The target is a winged helix-turn-helix domain-containing protein.

Target sequence: MKPEEVFGINAGKVWKILKNSGPLSARDIANKTGLKLTDVYAALGWLGREGKIEIIPPKKPGKGKTLYILTE

Starting antibody Fv, with its heavy (H:) and light (L:) chains each numbered sequentially: VH: QVQLVQSGAEVKKPGASVKVSCKASGYTLLLGATNWMRQAPGQGLEWMGWIIKHGNLTTYADKFQGRVTFTLDTSISTAYMELSRLRSDDTAVYYCARRDTRPSPDGGEKVIWGQGTLVTVSS VL: DVVMTQSPLSLPVTLGQPASISCRSSQSLLNELGNYMLHWYLQKPGQSPQLLIYLASNRASGVPDRFSGSGSGTDFTLKISRVEAEDVGVYYCMQVWYNPFTFGQGTKLEIK

Here is the predicted structure of the unmutated complex.
Amino acid sequence: MKPEEVFGINAGKVWKILKNSGPLSARDIANKTGLKLTDVYAALGWLGREGKIEIIPPKKPGKGKTLYILTE
Amino acid sequence: QVQLVQSGAEVKKPGASVKVSCKASGYTLLLGATNWMRQAPGQGLEWMGWIIKHGNLTTYADKFQGRVTFTLDTSISTAYMELSRLRSDDTAVYYCARRDTRPSPDGGEKVIWGQGTLVTVSS
Amino acid sequence: DVVMTQSPLSLPVTLGQPASISCRSSQSLLNELGNYMLHWYLQKPGQSPQLLIYLASNRASGVPDRFSGSGSGTDFTLKISRVEAEDVGVYYCMQVWYNPFTFGQGTKLEIK
Repeated sequence: MKPEEVFGINAGKVWKILKNSGPLSARDIANKTGLKLTDVYAALGWLGREGKIEIIPPKKPGKGKTLYILTE
Repeated sequence: QVQLVQSGAEVKKPGASVKVSCKASGYTLLLGATNWMRQAPGQGLEWMGWIIKHGNLTTYADKFQGRVTFTLDTSISTAYMELSRLRSDDTAVYYCARRDTRPSPDGGEKVIWGQGTLVTVSS
Repeated sequence: DVVMTQSPLSLPVTLGQPASISCRSSQSLLNELGNYMLHWYLQKPGQSPQLLIYLASNRASGVPDRFSGSGSGTDFTLKISRVEAEDVGVYYCMQVWYNPFTFGQGTKLEIK
């Protein structure tokens, strides 16, 4: 499978989980999709490039979790 | 076209509360964040927080925690900001803002701001 | 809170000449996806702010290519290659990585 096909499939899985479950951390997304955490970050980068997510930063770096939401 | 239309200017006494509305016209606001900012006369911009309907997330800047409440009424596509125990230094123009998630011809992002609501707090 | 420091605060410019505005954050704005969480806004006289640049270097929809953003870490720059009369107003940088989100003090651009 070509790398760009894998990225597209993984982005679709992540998008669907965010649509169904609302704001989630990268680890929550990994748990719910079965994807490796590195693949989740790649998918989030892909979706971010397409303008499809927003990032909810933790109150302080290293405290709490960054959450990701759909913009649409 | 999508617009955010805010309620009109208000004059309040110290100790009172104000509730500013922000109505989305042109589409419904079920996803994404509604941000609230303010700008005191002749001063810079200040972020007050945001409310996100999806997942029921609300974040207030610490400065306003305990005095501000954000709510949404999705049935009429309207966001609200209520600020209580008003002081004279709460005099400002209050803005709502949201990302416009509709496709753009150049692929660039767009943020829509309401026209602003002047709240004057005076004795 | 993350402090955003703009320079200069007042910027008189001759029409057709370049302009440059600096914004420095008290902490790095790099997120875990490799983006710098820094936006630039323009507030024209009597108007609401409008987005110019998002994530340090991307032009917002409809923004002319004479506007460009650059920078990394804590240091960011907005450039206007040739200032036009419609560019008059106050320019703000905004960080959106740390709660609370914070703005710079603003840079008032005026035509000499």

All structures and binding outcomes described here are computed, not measured.

## Trial 1: H:55 and H:99

The starting design has no reliably modelled pose. What happens on mutating H:glycine 55 to tyrosine and H:arginine 99 to asparagine?

Predicted binding is reduced, and the start remains the parent sequence. The pose is still uncertain, so contacts cannot explain the result.

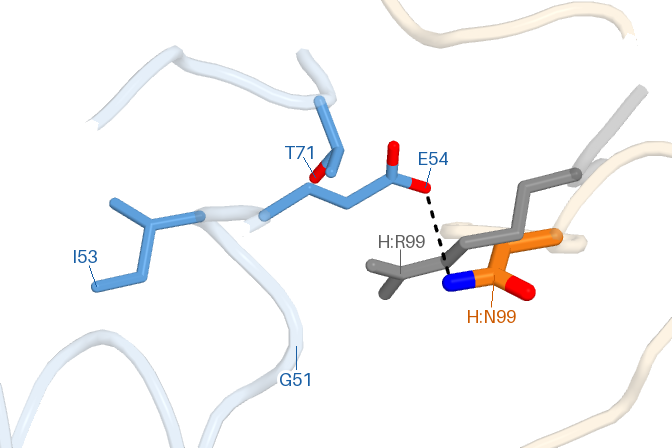
H:arginine 99 (gray) to asparagine (orange), with target Gly51, Ile53, Glu54 and Thr71 in blue. Each close-up shows one of several predicted models, with close polar atoms joined by dashes; the description keeps to bonds found in a majority of the models.

## Trial 2: L:96

With no contacts to go on, what do you expect from L:valine 96 to threonine in CDR-L3?

Predicted binding is improved, and this becomes the parent sequence. A pose emerges in which L:Thr96 only grazes target Pro57, too little contact to explain the gain.

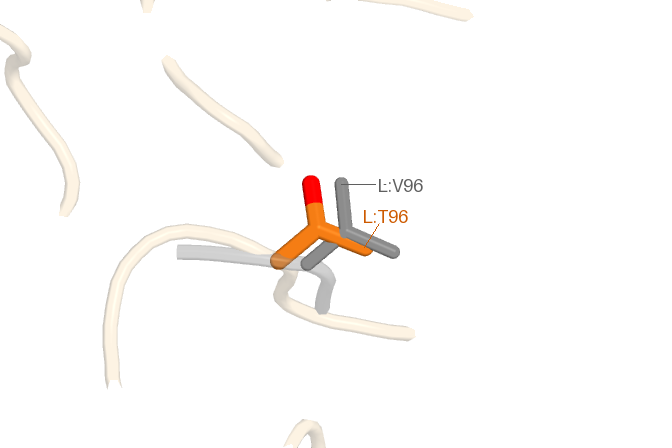
L:valine 96 to threonine, with no target residue near enough to draw.

## Trial 3: H:101 and L:97

H:Thr101 rests against target Thr71, and L:Trp97 against target Ile55 and Thr66. How does H:threonine 101 to histidine fare alongside L:tryptophan 97 to tyrosine?

The pair greatly reduces predicted binding and is dropped. No dependable pose remains, and neither mutation can be blamed alone.

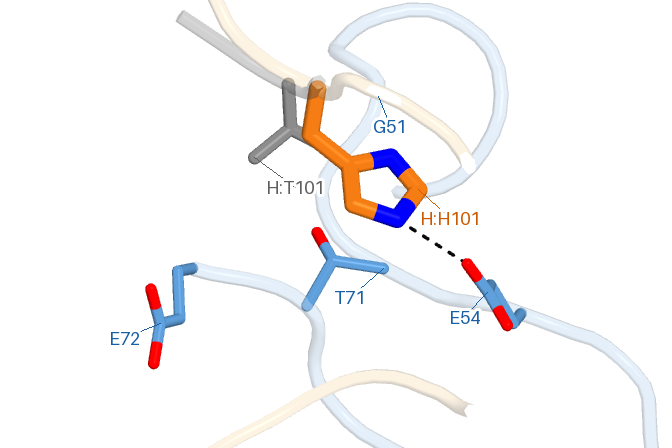
H:threonine 101 to histidine, with target Gly51, Glu54, Thr71 and Glu72.

## Trial 4: H:30

H:Leu30 in CDR-H1 makes no consistent contact with the target. What does H:leucine 30 to glycine do?

It improves predicted binding and is kept. H:Gly30 just brushes target Thr71, but H:Leu31 and H:Gly32 now form backbone hydrogen bonds with that residue, replacing the former's packing there and the latter's bond to target Leu70. Glycine's flexibility may let the loop align with the target backbone.

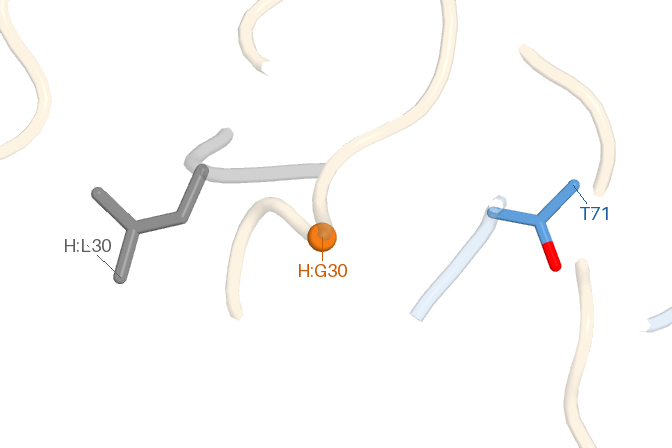
H:leucine 30 to glycine near target Thr71, with the old binder overlaid on the new pose.

## Trial 5: L:32

L:Glu32 in CDR-L1 lies against target Tyr41, Thr66 and Tyr68, hydrogen bonding to the last. What follows from L:glutamate 32 to tryptophan?

Predicted binding is sharply reduced, so the parent sequence stands. The pose becomes uncertain. Tryptophan probably crowds the site, and it cannot accept hydrogen bonds as a carboxylate does.

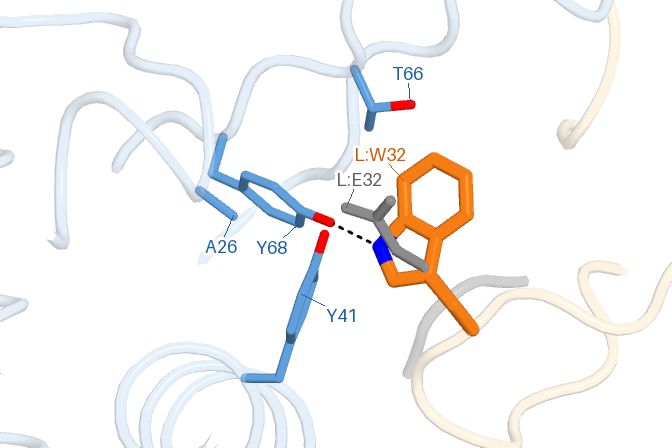
L:glutamate 32 to tryptophan, with target Ala26, Tyr41, Thr66 and Tyr68.

## Trial 6: H:32 and L:98

H:Gly32 shares a backbone hydrogen bond with target Thr71, while L:Tyr98 touches target Pro61. What if we combine H:glycine 32 to arginine with L:tyrosine 98 to glutamate?

The result is a large reduction in predicted binding, and both are discarded. Without a trustworthy pose, crowding at the glycine site and lost aromatic packing are only possibilities.

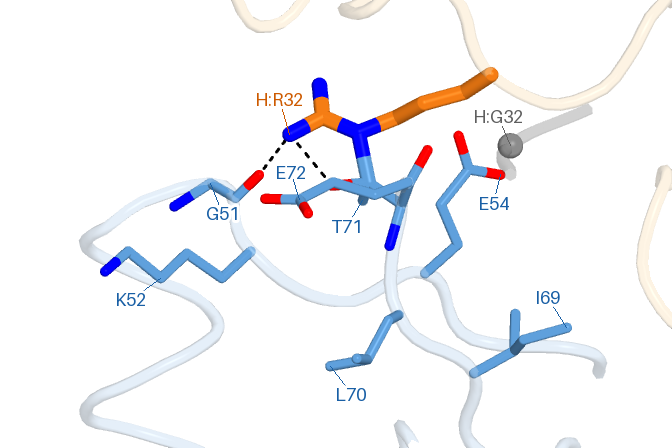
H:glycine 32 to arginine, with target residues including Glu54, Leu70 and Thr71.

## Trial 7: L:97

L:Trp97 in CDR-L3 leans on target Thr66. What is the effect of L:tryptophan 97 to alanine?

Predicted binding improves, and alanine enters the parent sequence. It scarcely reaches target Pro57 and Pro58, but L:Tyr98 gains packing with target Pro58 and Lys59, and L:Gln27 with target Pro61. Although H:His54 loses some packing, removing the bulky ring seems to let the light chain settle against this proline-rich loop.

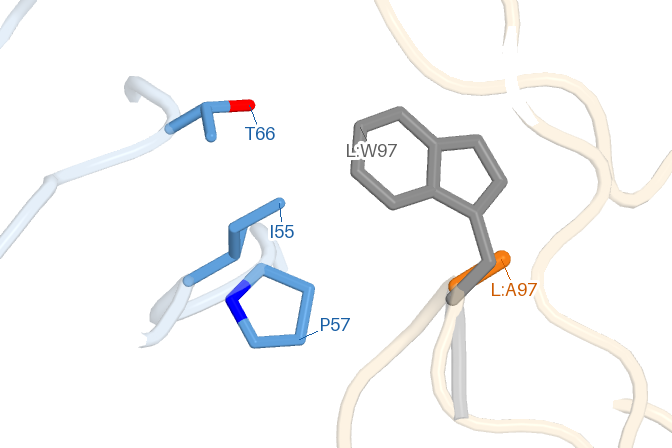
L:tryptophan 97 to alanine, with target Ile55, Pro57 and Thr66.

## Trial 8: H:32 and H:54

H:Gly32 still bonds to target Thr71. H:His54 hydrogen bonds to the target backbone at Leu18 and Gly22 and contacts Lys19, Gly22 and Leu70. How do H:glycine 32 to leucine and H:histidine 54 to isoleucine perform together?

They reduce predicted binding and are not kept. H:Leu32 touches target Glu54 and Thr71 without the backbone bond, H:Ile54 merely skims target Gly22, and H:Ala33 loses its bond to target Glu54. Lost hydrogen bonds plausibly outweigh the added packing, though each mutation's share is unknown.

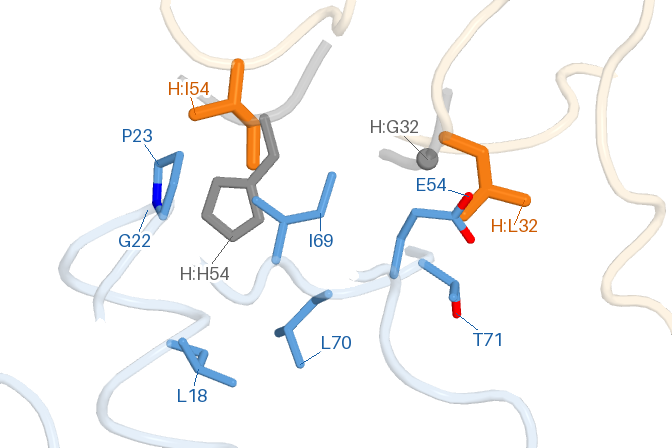
H:histidine 54 to isoleucine and H:glycine 32 to leucine, with target residues including Leu18, Gly22, Glu54 and Thr71.

## Trial 9: H:101 and L:99

H:Thr101 contacts target Thr71 and Glu72. L:Asn99 touches target Lys59 and shares a backbone hydrogen bond with Pro58. What comes of H:threonine 101 to tyrosine plus L:asparagine 99 to leucine?

Predicted binding is improved, and both carry forward. H:Tyr101 sits against target Gly51, while L:Leu99 keeps the backbone bond and meets target Pro57. Leucine suits proline's nonpolar ring, which may offset a lost salt bridge between H:Asp62 and target Lys59, but neither mutation is tested alone.

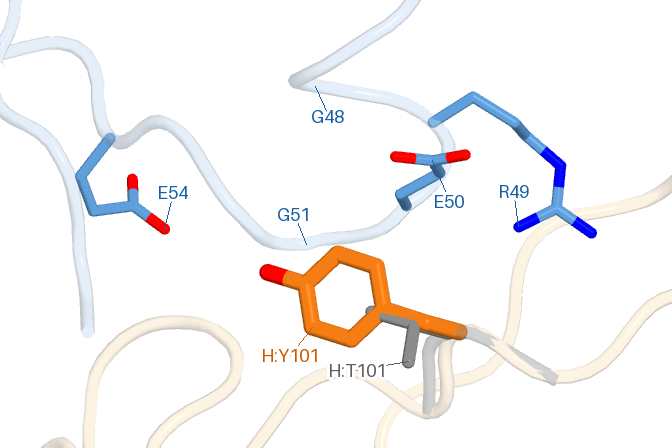
H:threonine 101 to tyrosine near target Gly48 through Gly51 and Glu54, with the old binder overlaid on the new pose.

## Trial 10: L:98

L:Tyr98 lies along target Pro58, Lys59, Lys60 and Pro61. How does the design respond to L:tyrosine 98 to glutamine?

Its predicted binding is greatly reduced, so tyrosine stays. Glutamine retains only the contact with target Pro61, and H:His54 loses hydrogen bonds elsewhere. A broad ring likely covers the prolines and the lysines' hydrocarbon stems better than a narrow polar side chain.

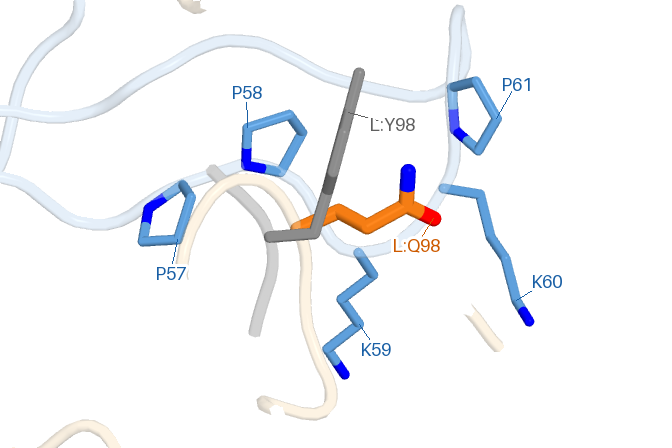
L:tyrosine 98 to glutamine, with target Pro57 through Pro61.

## Trial 11: L:33 and L:98

L:Leu33 touches target Tyr41, and L:Tyr98 spans target Pro58 through Pro61. What about L:leucine 33 to phenylalanine with L:tyrosine 98 to tryptophan?

Predicted binding is reduced, leaving the parent sequence as it is. L:Phe33 still meets target Tyr41, but L:Trp98 misses target Lys59, and L:Glu32 loses packing against target Tyr41 and Tyr68. Either larger side chain could be disturbing the fit.

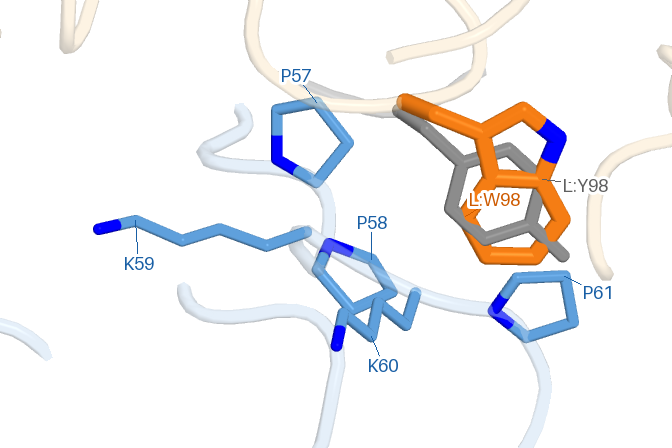
L:tyrosine 98 to tryptophan, with target Pro57 through Pro61.

## Trial 12: L:32

L:Glu32 now hydrogen bonds to target Tyr41 and Tyr68, and rests against both and Thr66. Where does L:glutamate 32 to valine lead?

It leads to reduced predicted binding, and glutamate is retained. Valine touches only target Thr66. Together with the tryptophan result, this suggests that the tyrosine hydroxyls favor a hydrogen bond acceptor long enough to reach them.

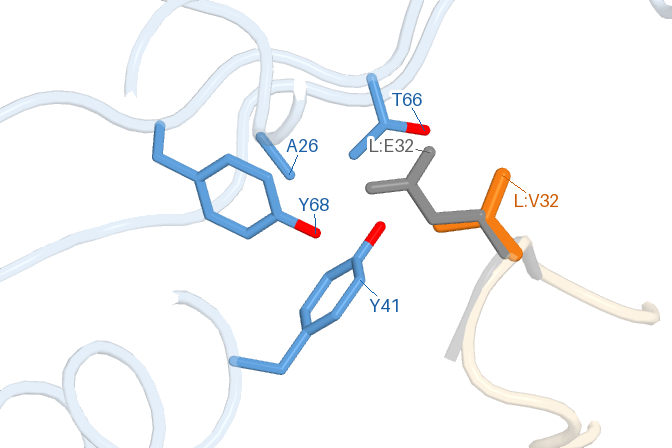
L:glutamate 32 to valine, with target Ala26, Tyr41, Thr66 and Tyr68.

## Trial 13: H:52

H:Ile52 in CDR-H2 sits on the target's strands at Glu54 and Ile69. What do you expect from H:isoleucine 52 to tyrosine?

The mutation reduces predicted binding and is set aside. Tyrosine adds contact with target Ile56, but H:His54 loses its backbone bond to target Ser21 and its packing with Lys19 and Leu70. The ring may nudge this nearby histidine out of place.

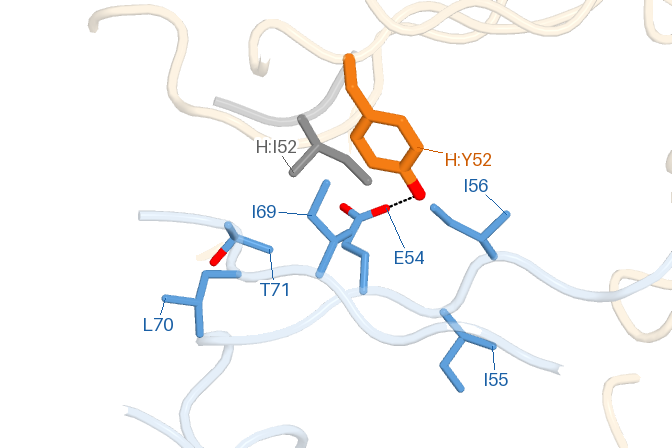
H:isoleucine 52 to tyrosine, with target residues including Glu54, Ile56 and Ile69.

## Trial 14: H:101 and L:96

H:Tyr101 contacts target Gly51, and L:Thr96 grazes target Pro57. What happens with H:tyrosine 101 to threonine and L:threonine 96 to serine?

Together they improve predicted binding and join the parent sequence. Their own contacts stay the same, but H:Ala33 regains its bond to target Glu54, H:Lys53 forms a salt bridge with target Glu72, and H:Arg99 bonds to the backbone of target Ile53. Less bulk at either position may let these polar groups meet.

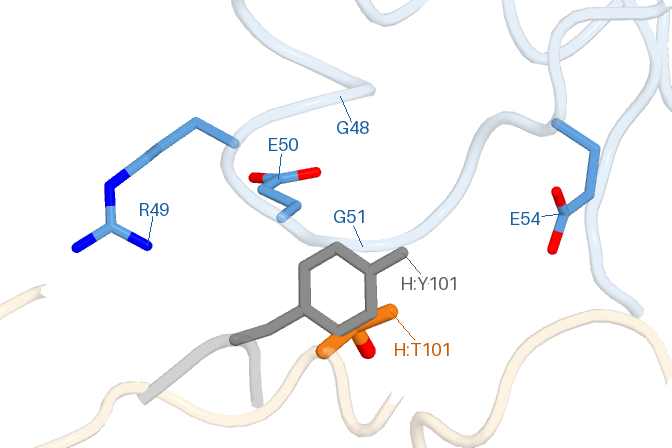
H:tyrosine 101 to threonine, with target Gly48 through Gly51 and Glu54.

## Trial 15: H:54

H:His54 hydrogen bonds to the target backbone at Leu18, Ser21 and Glu72, nestling among Lys19, Ile69, Leu70 and Glu72. How does H:histidine 54 to tryptophan fare?

Predicted binding is strongly reduced, and histidine stays. Tryptophan lies against target Ser21, Gly22 and Pro23 without those bonds, and the H:Lys53 salt bridge disappears. As isoleucine also lacks such bonds, the site appears to favor a compact polar ring.

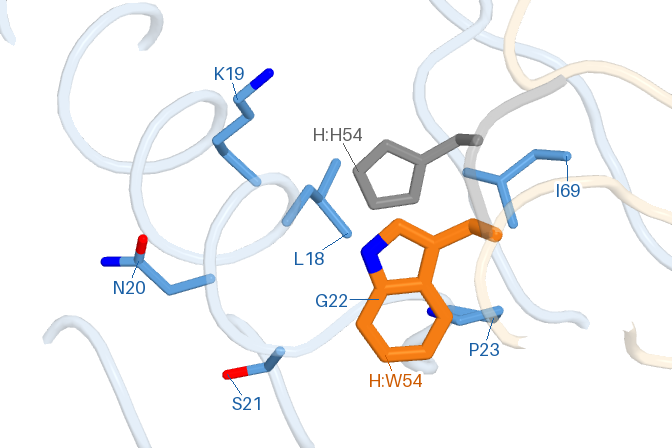
H:histidine 54 to tryptophan, with target Leu18 through Pro23 and Ile69.

## What the predictions favor

The best design comes from trial 14, with a confidently modelled interface and greatly improved predicted binding over the start. It carries H:leucine 30 to glycine, L:valine 96 to serine, L:tryptophan 97 to alanine and L:asparagine 99 to leucine.

Final sequence: VH: QVQLVQSGAEVKKPGASVKVSCKASGYTLGLGATNWMRQAPGQGLEWMGWIIKHGNLTTYADKFQGRVTFTLDTSISTAYMELSRLRSDDTAVYYCARRDTRPSPDGGEKVIWGQGTLVTVSS VL: DVVMTQSPLSLPVTLGQPASISCRSSQSLLNELGNYMLHWYLQKPGQSPQLLIYLASNRASGVPDRFSGSGSGTDFTLKISRVEAEDVGVYYCMQSAYLPFTFGQGTKLEIK

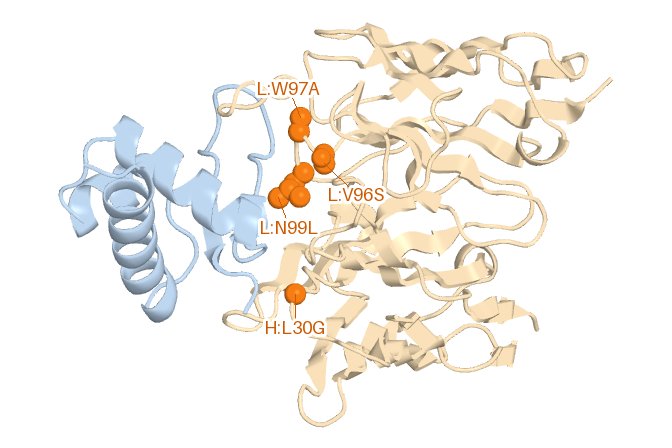
The final complex, with the target pale blue, the binder pale orange and side chains that differ from the start as orange spheres.

On the heavy chain, the predictions favor histidine at H:54 to hydrogen bond with the target backbone. Nonpolar H:Trp50, H:Ile52 and H:Leu57 cover the strand surface at target Ile56 and Ile69, while positively charged H:Lys53 and H:Arg99 pair with target Glu72 and Glu54, respectively.

On the light chain, they favor glutamate at L:32 and leucine at L:33 against target Tyr41 and Tyr68. The target loop from Pro57 to Pro61 is met by tyrosine at L:98, supported by nonpolar L:Leu99 and L:Phe101.

Small residues at H:30 and L:97 are also favored, apparently because they let their neighbors engage. The predictions argue against extra bulk at H:52 and H:54, and possibly H:32, against nonpolar replacements for L:Glu32, and against removing the ring at L:98.